# Side-chain substitutions in a minibinder against a heavy-metal-associated domain

The target was a heavy-metal-associated domain-containing protein from Pseudomonadota, possibly a single domain of it: MPSFDVRGMSCGHCVKAVTTSIHEIDPTAKVDVDLATGRVEVDSNRPADAIAKAIVEAGYEARPIS

The starting design was a 91-residue minibinder: NPIIIRKMENLIEAVRAIKEERLKRVSHKGKGLSREEQERAVARLANKTERRFKMLIRFAMQATEEEQLEILEDMRGILAEMLRELDEIEQ

The site joined two stretches of the target. One ran from a loop bearing Ser10 and Cys11 into a helix presenting His13, Cys14, Lys16, Ala17, Thr20 and Glu24. The other ran from a helix end (Val56 to Ala58) through a loop (Gly59, Tyr60) to Glu61 on a strand. The binder faced them with helices 2 and 3.

All structures were predicted, and all changes in binding were computed rather than measured. Each variant was built on and compared with the reference, the best design up to that point.

## 1. I71T

Binder Ile71, on helix 3, rested against target His13. With threonine there, computed binding went down sharply. No reliable complex was predicted, perhaps because a smaller, polar side chain covered the histidine ring poorly.

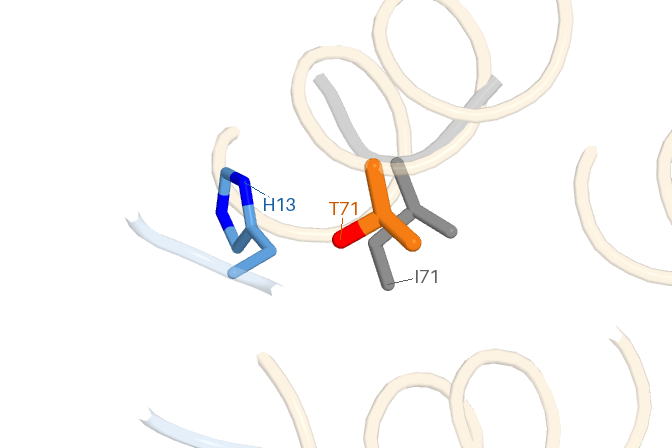
I71T beside target His13, with the old side chain gray, the new one orange and target residues blue. The close-ups each come from a single predicted structure, whose polar contacts are dashed; only those that persist from model to model count as bonds in the text.

## 2. R51F

On helix 2, binder Arg51 hydrogen-bonded to the backbone of target Val56 and lay against Gly59. The phenylalanine variant underperformed badly in silico. Its placement was uncertain, but phenylalanine cannot donate that hydrogen bond, a plausible cause.

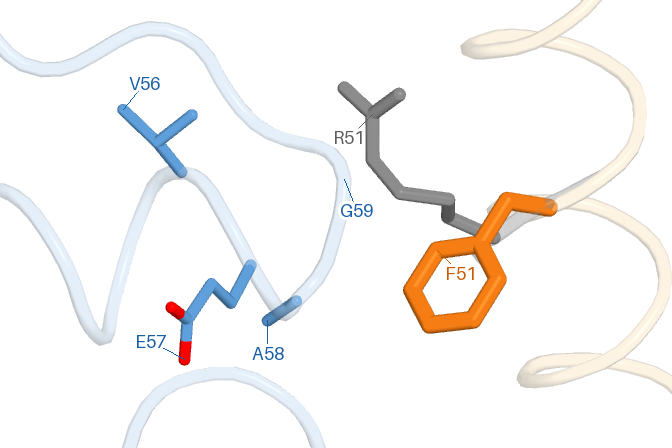
R51F with target Val56 to Gly59.

## 3. R51Y

Tyrosine replaced the same arginine, the partner of target Val56 and Gly59. This substitution was expected to reduce affinity greatly. No dependable binding mode emerged, suggesting that a hydroxyl on a rigid ring could not replace arginine's flexible, charged donor.

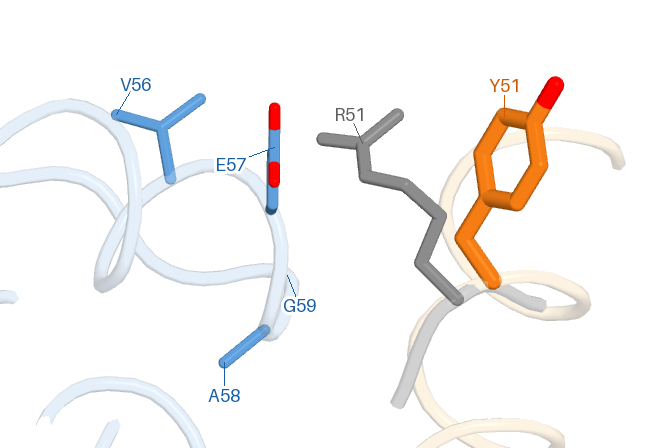
R51Y with target Val56 to Gly59.

## 4. I71L

Binder Ile71, in contact with target His13, became leucine. Computed binding was essentially unchanged, and the reference stayed. Leucine still met the histidine, apparently supplying equivalent nonpolar bulk, although binder Leu56 lost its own contact with that ring.

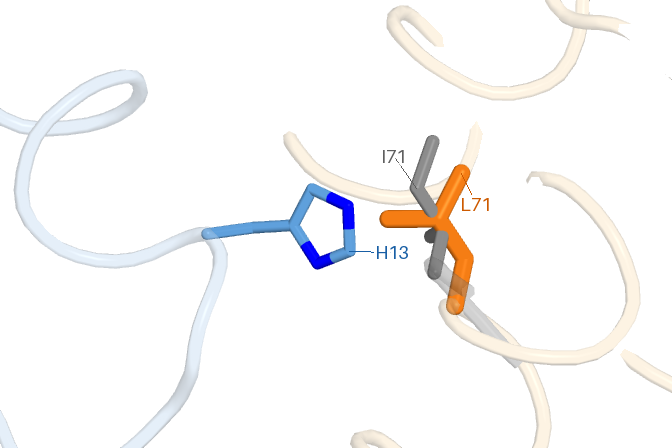
I71L beside target His13.

## 5. L56F

Binder Leu56, on helix 2, leaned on target His13. Phenylalanine outperformed it in silico, and this variant became the reference. The ring reached target Cys11 and Cys14 as well as His13, probably filling the space at the start of that helix more fully. Binder Glu81 meanwhile lost its hydrogen bond to target Ser10.

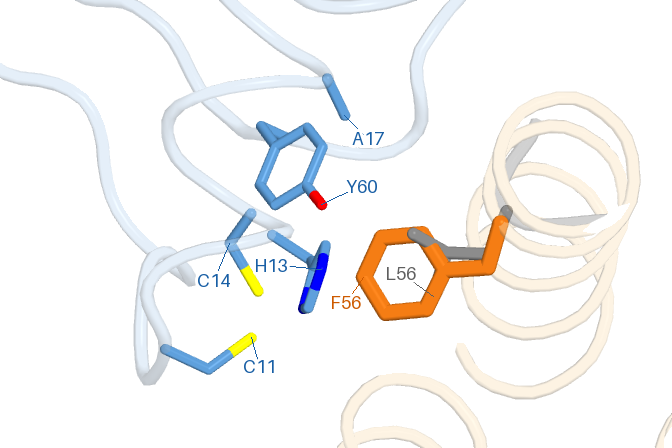
L56F among target Cys11, His13, Cys14, Ala17 and Tyr60.

## 6. K48L+R52Q

On binder helix 2, Lys48 touched target Gly59 and formed a salt bridge with Glu61. Binder Arg52 hydrogen-bonded to the target's Gly59 backbone and lay along Gly59 and Tyr60. The pair of substitutions was expected to enhance affinity and was carried forward.

Leu48 sat against target Gly59 and Glu61, Gln52 kept the arginine's contacts, and binder Met55 gained contact with target Thr20 and Ala58. Shorter, uncharged side chains may have let the helix settle better, though neither substitution was tested alone.

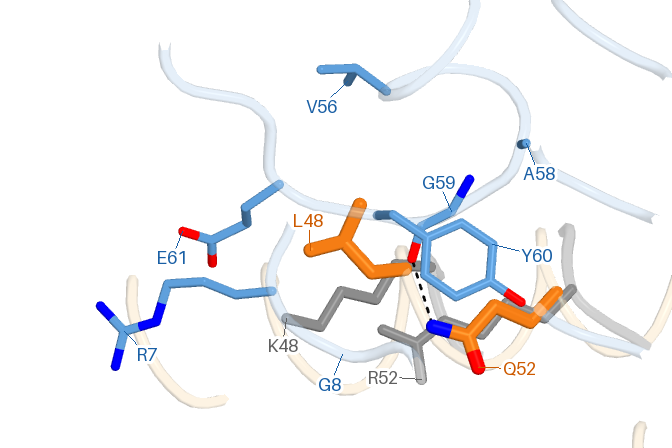
K48L+R52Q near target Gly8, Gly59, Tyr60 and Glu61.

## 7. Q52F+E70Q

Binder Gln52 bonded to the backbone of target Gly59 and touched Tyr60, while Glu70, on binder helix 3, only grazed target His13. Computed binding went down steeply. The complex could not be modelled with confidence. Losing the backbone hydrogen bond was a likely cause, but E70Q could have contributed.

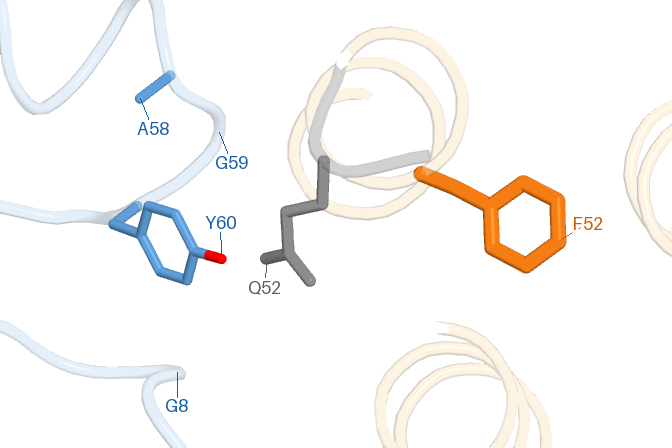
Q52F laid onto the earlier design's pose, with target Gly8, Ala58, Gly59 and Tyr60.

## 8. I71L

Leucine again replaced binder Ile71 against target His13, now with Phe56 in the binder. The variant performed about as well as the reference in silico and was not kept. The histidine contact survived, again suggesting that either isomer fitted, while binder Met55 lost touch with target Ala58.

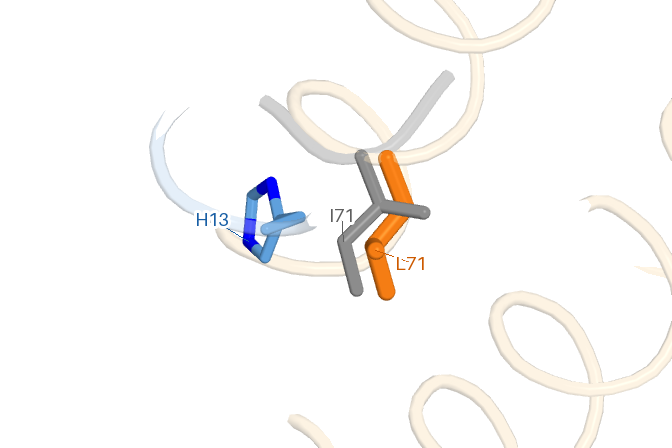
I71L next to target His13.

## 9. R51H+I71A

Binder Arg51 bonded to the target's Val56 backbone, and binder Ile71 covered target His13. A large reduction in affinity was expected from replacing both. The prediction gave no trustworthy arrangement. Histidine may have been too short for the bond, or alanine too small to cover the ring, or both.

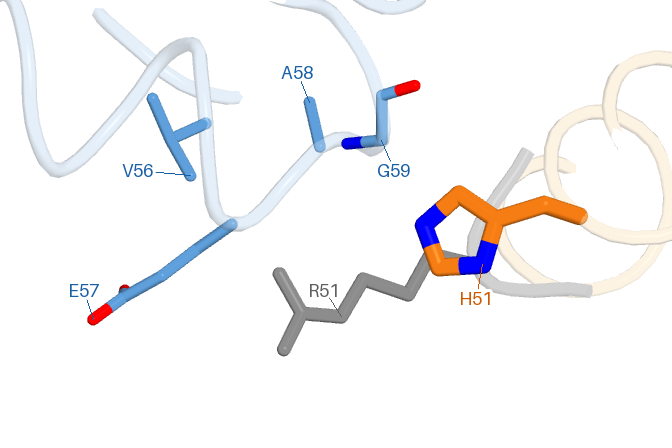
R51H with target Val56 to Gly59.

## 10. R51E

This substitution reversed the charge of binder Arg51, which met target Val56 and Gly59. The variant underperformed in silico. Glutamate merely brushed target Glu57, Ala58 and Gly59, and binder Met55 lost contact with target Thr20. A carboxylate cannot donate to a backbone carbonyl, and nearby target Glu57 may have repelled it.

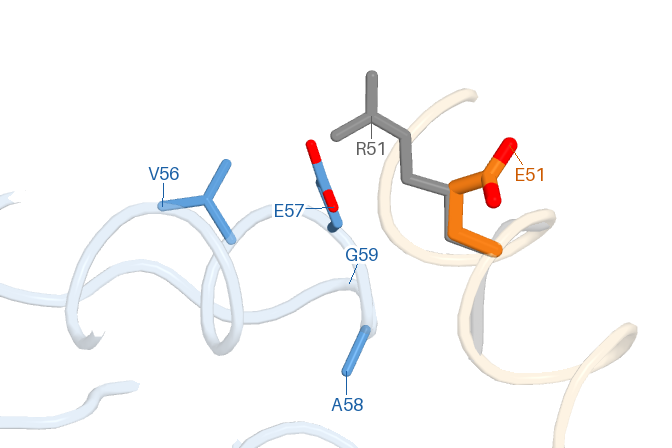
R51E with target Val56 to Gly59.

## 11. M55L+E70D

Binder Met55, on helix 2, nestled among target Ala17, Thr20 and Ala58, whereas binder Glu70 scarcely reached target His13. Computed binding went far down. No convincing complex resulted. Branched leucine may have fitted poorly between the two target helices, although its effect could not be separated from that of E70D.

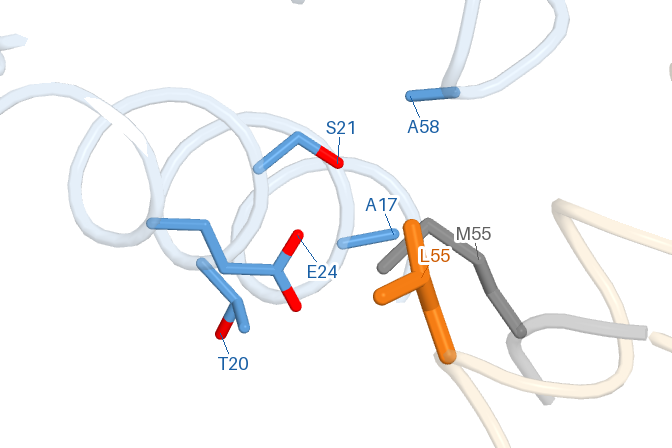
M55L among target Ala17, Thr20, Ser21, Glu24 and Ala58.

## 12. R40E+T64D

Neither binder Arg40, on helix 2, nor Thr64, in a binder loop, made lasting contact with the target. Expected affinity stayed about level, and the reference was retained. Both new residues also remained off the interface, which probably explained the tolerance of added negative charge.

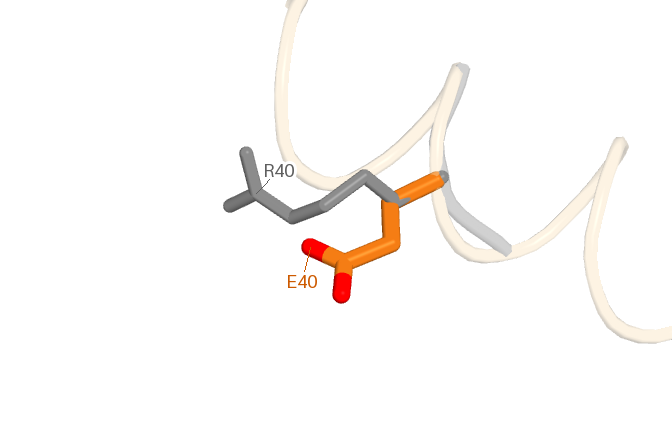
R40E, with no target residue close enough to be drawn.

## 13. I71E+I78V

On binder helix 3, Ile71 lay against target His13, and Ile78 skimmed target Ser10, Cys11 and Cys14. In silico, the variant underperformed by a wide margin. Its docking was unresolved. A charge in place of nonpolar cover at position 71 was the likelier cause, in line with I71T, but I78V was not tested separately.

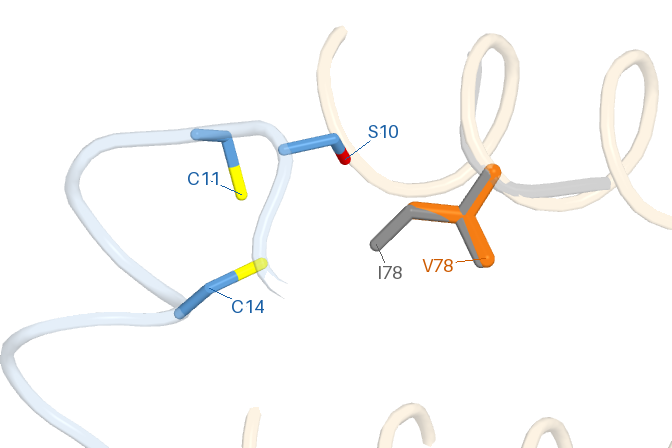
I78V laid onto the earlier design's pose, with target Ser10, Cys11 and Cys14.

## 14. N47E+E81N

In the reference, binder Asn47 (helix 2) and Glu81 (helix 3) had no consistent target partner. Computed binding went up, and both substitutions entered the reference. Glu47 made no stable contact and Asn81 only brushed target Ser10, so the contacts did not explain the gain or show which substitution mattered.

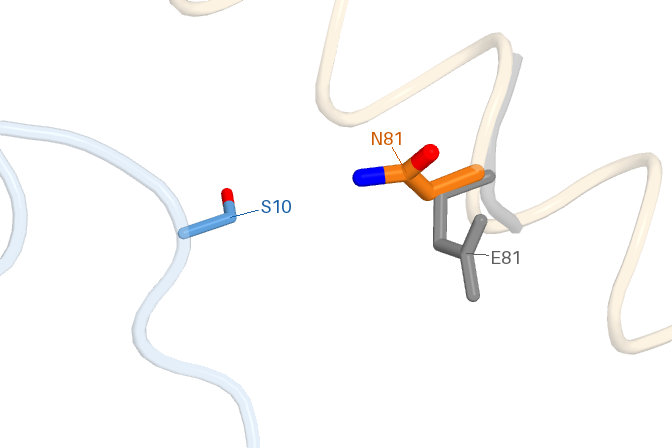
E81N near target Ser10.

## 15. E67Y

Binder Glu67, on helix 3, hydrogen-bonded to target His13 and formed a salt bridge with Lys16. Tyrosine was expected to reduce affinity severely. It nevertheless hydrogen-bonded to both residues and lay against the histidine. Binder Arg51 also gained a salt bridge to target Glu57, and binder Asp74 added contact with target His13. These additions apparently could not make up for the lost charge pair.

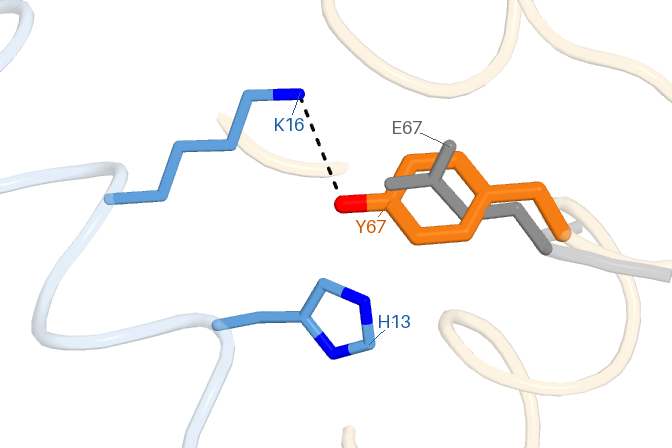
E67Y with target His13 and Lys16.

## 16. L48W

Binder Leu48 rested on target Gly59 and Glu61. The tryptophan variant heavily underperformed the reference in silico. It could not be placed reliably, possibly because the indole was too bulky to lie so near the target backbone.

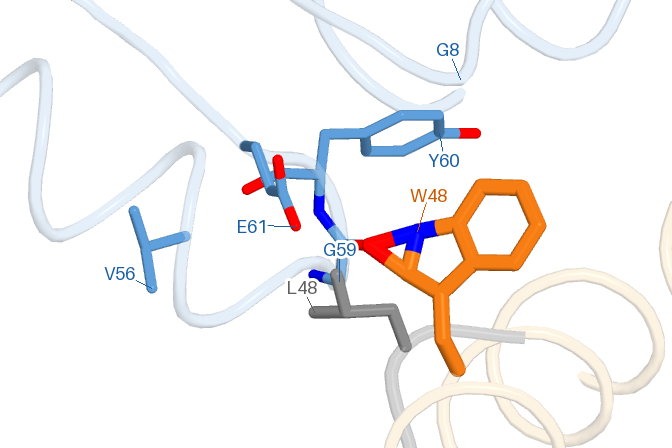
L48W near target Gly8, Val56, Gly59, Tyr60 and Glu61.

## 17. F59Y

Binder Phe59, on helix 2, covered target Lys16, Ala17 and Thr20. Adding a hydroxyl sent computed binding sharply down. Tyrosine still touched target Lys16 and Ala17 and hydrogen-bonded to the Lys16 backbone, while a hydrogen bond replaced the packing against Thr20. Those bonds may not have repaid the cost of stripping water from the hydroxyl.

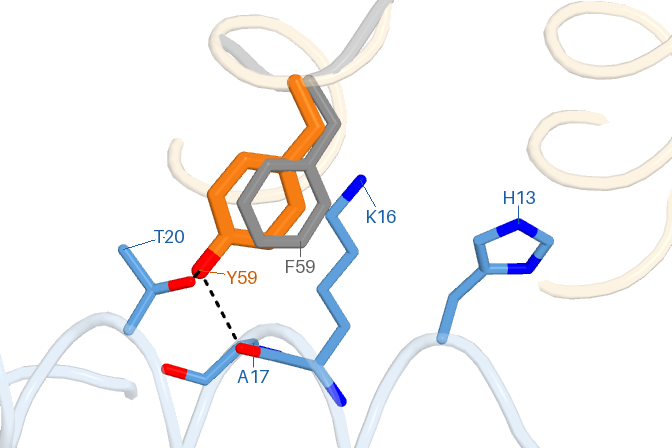
F59Y with target His13, Lys16, Ala17 and Thr20.

## The resulting design

Variant 14 was the best overall, carrying N47E+K48L+R52Q+L56F+E81N: NPIIIRKMENLIEAVRAIKEERLKRVSHKGKGLSREEQERAVARLAELTERQFKMFIRFAMQATEEEQLEILEDMRGILANMLRELDEIEQ

It far outperformed the starting design in silico. Its interface was predicted with confidence and also included a salt bridge from binder Arg44 to target Glu61.

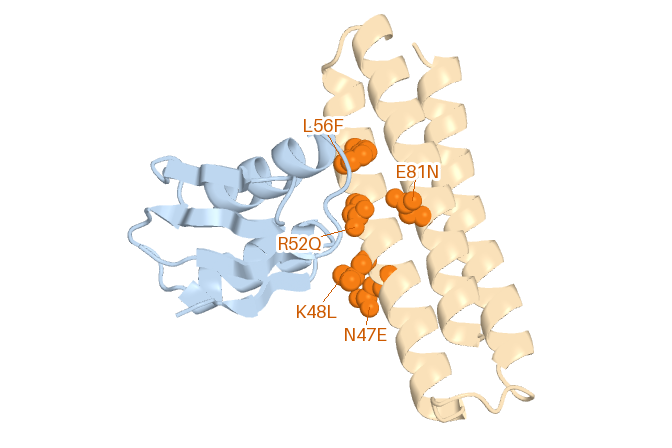
The final complex, with the target pale blue, the binder pale orange and side chains that differ from the start as orange spheres.

## What the target wanted from a binder

The predictions favored a nonpolar center on the binder: Phe56 against target Cys11, His13 and Cys14, isoleucine or leucine at 71 over target His13, Met55 between the target helices, and Phe59 across target Lys16, Ala17 and Thr20.

Along the target's Val56 to Glu61 stretch, they favored binder Arg51 and Gln52 as hydrogen-bond donors to the backbone, with a medium-sized Leu48 alongside, though Leu48 and Gln52 improved the design as a pair. Around the center, the best model paired binder Glu67 with target Lys16 and His13, binder Arg58 with target Glu24, and binder Asp74 with target His13. Arg58 and Asp74 were never varied.

The predictions disfavored polar groups at binder positions 59 and 71, aromatic or acidic residues at 51, tryptophan at 48, and trading the charge at 67 for tyrosine. Extra hydrogen bonds did not improve computed binding when they came at the expense of a nonpolar contact or the salt bridge to target Lys16.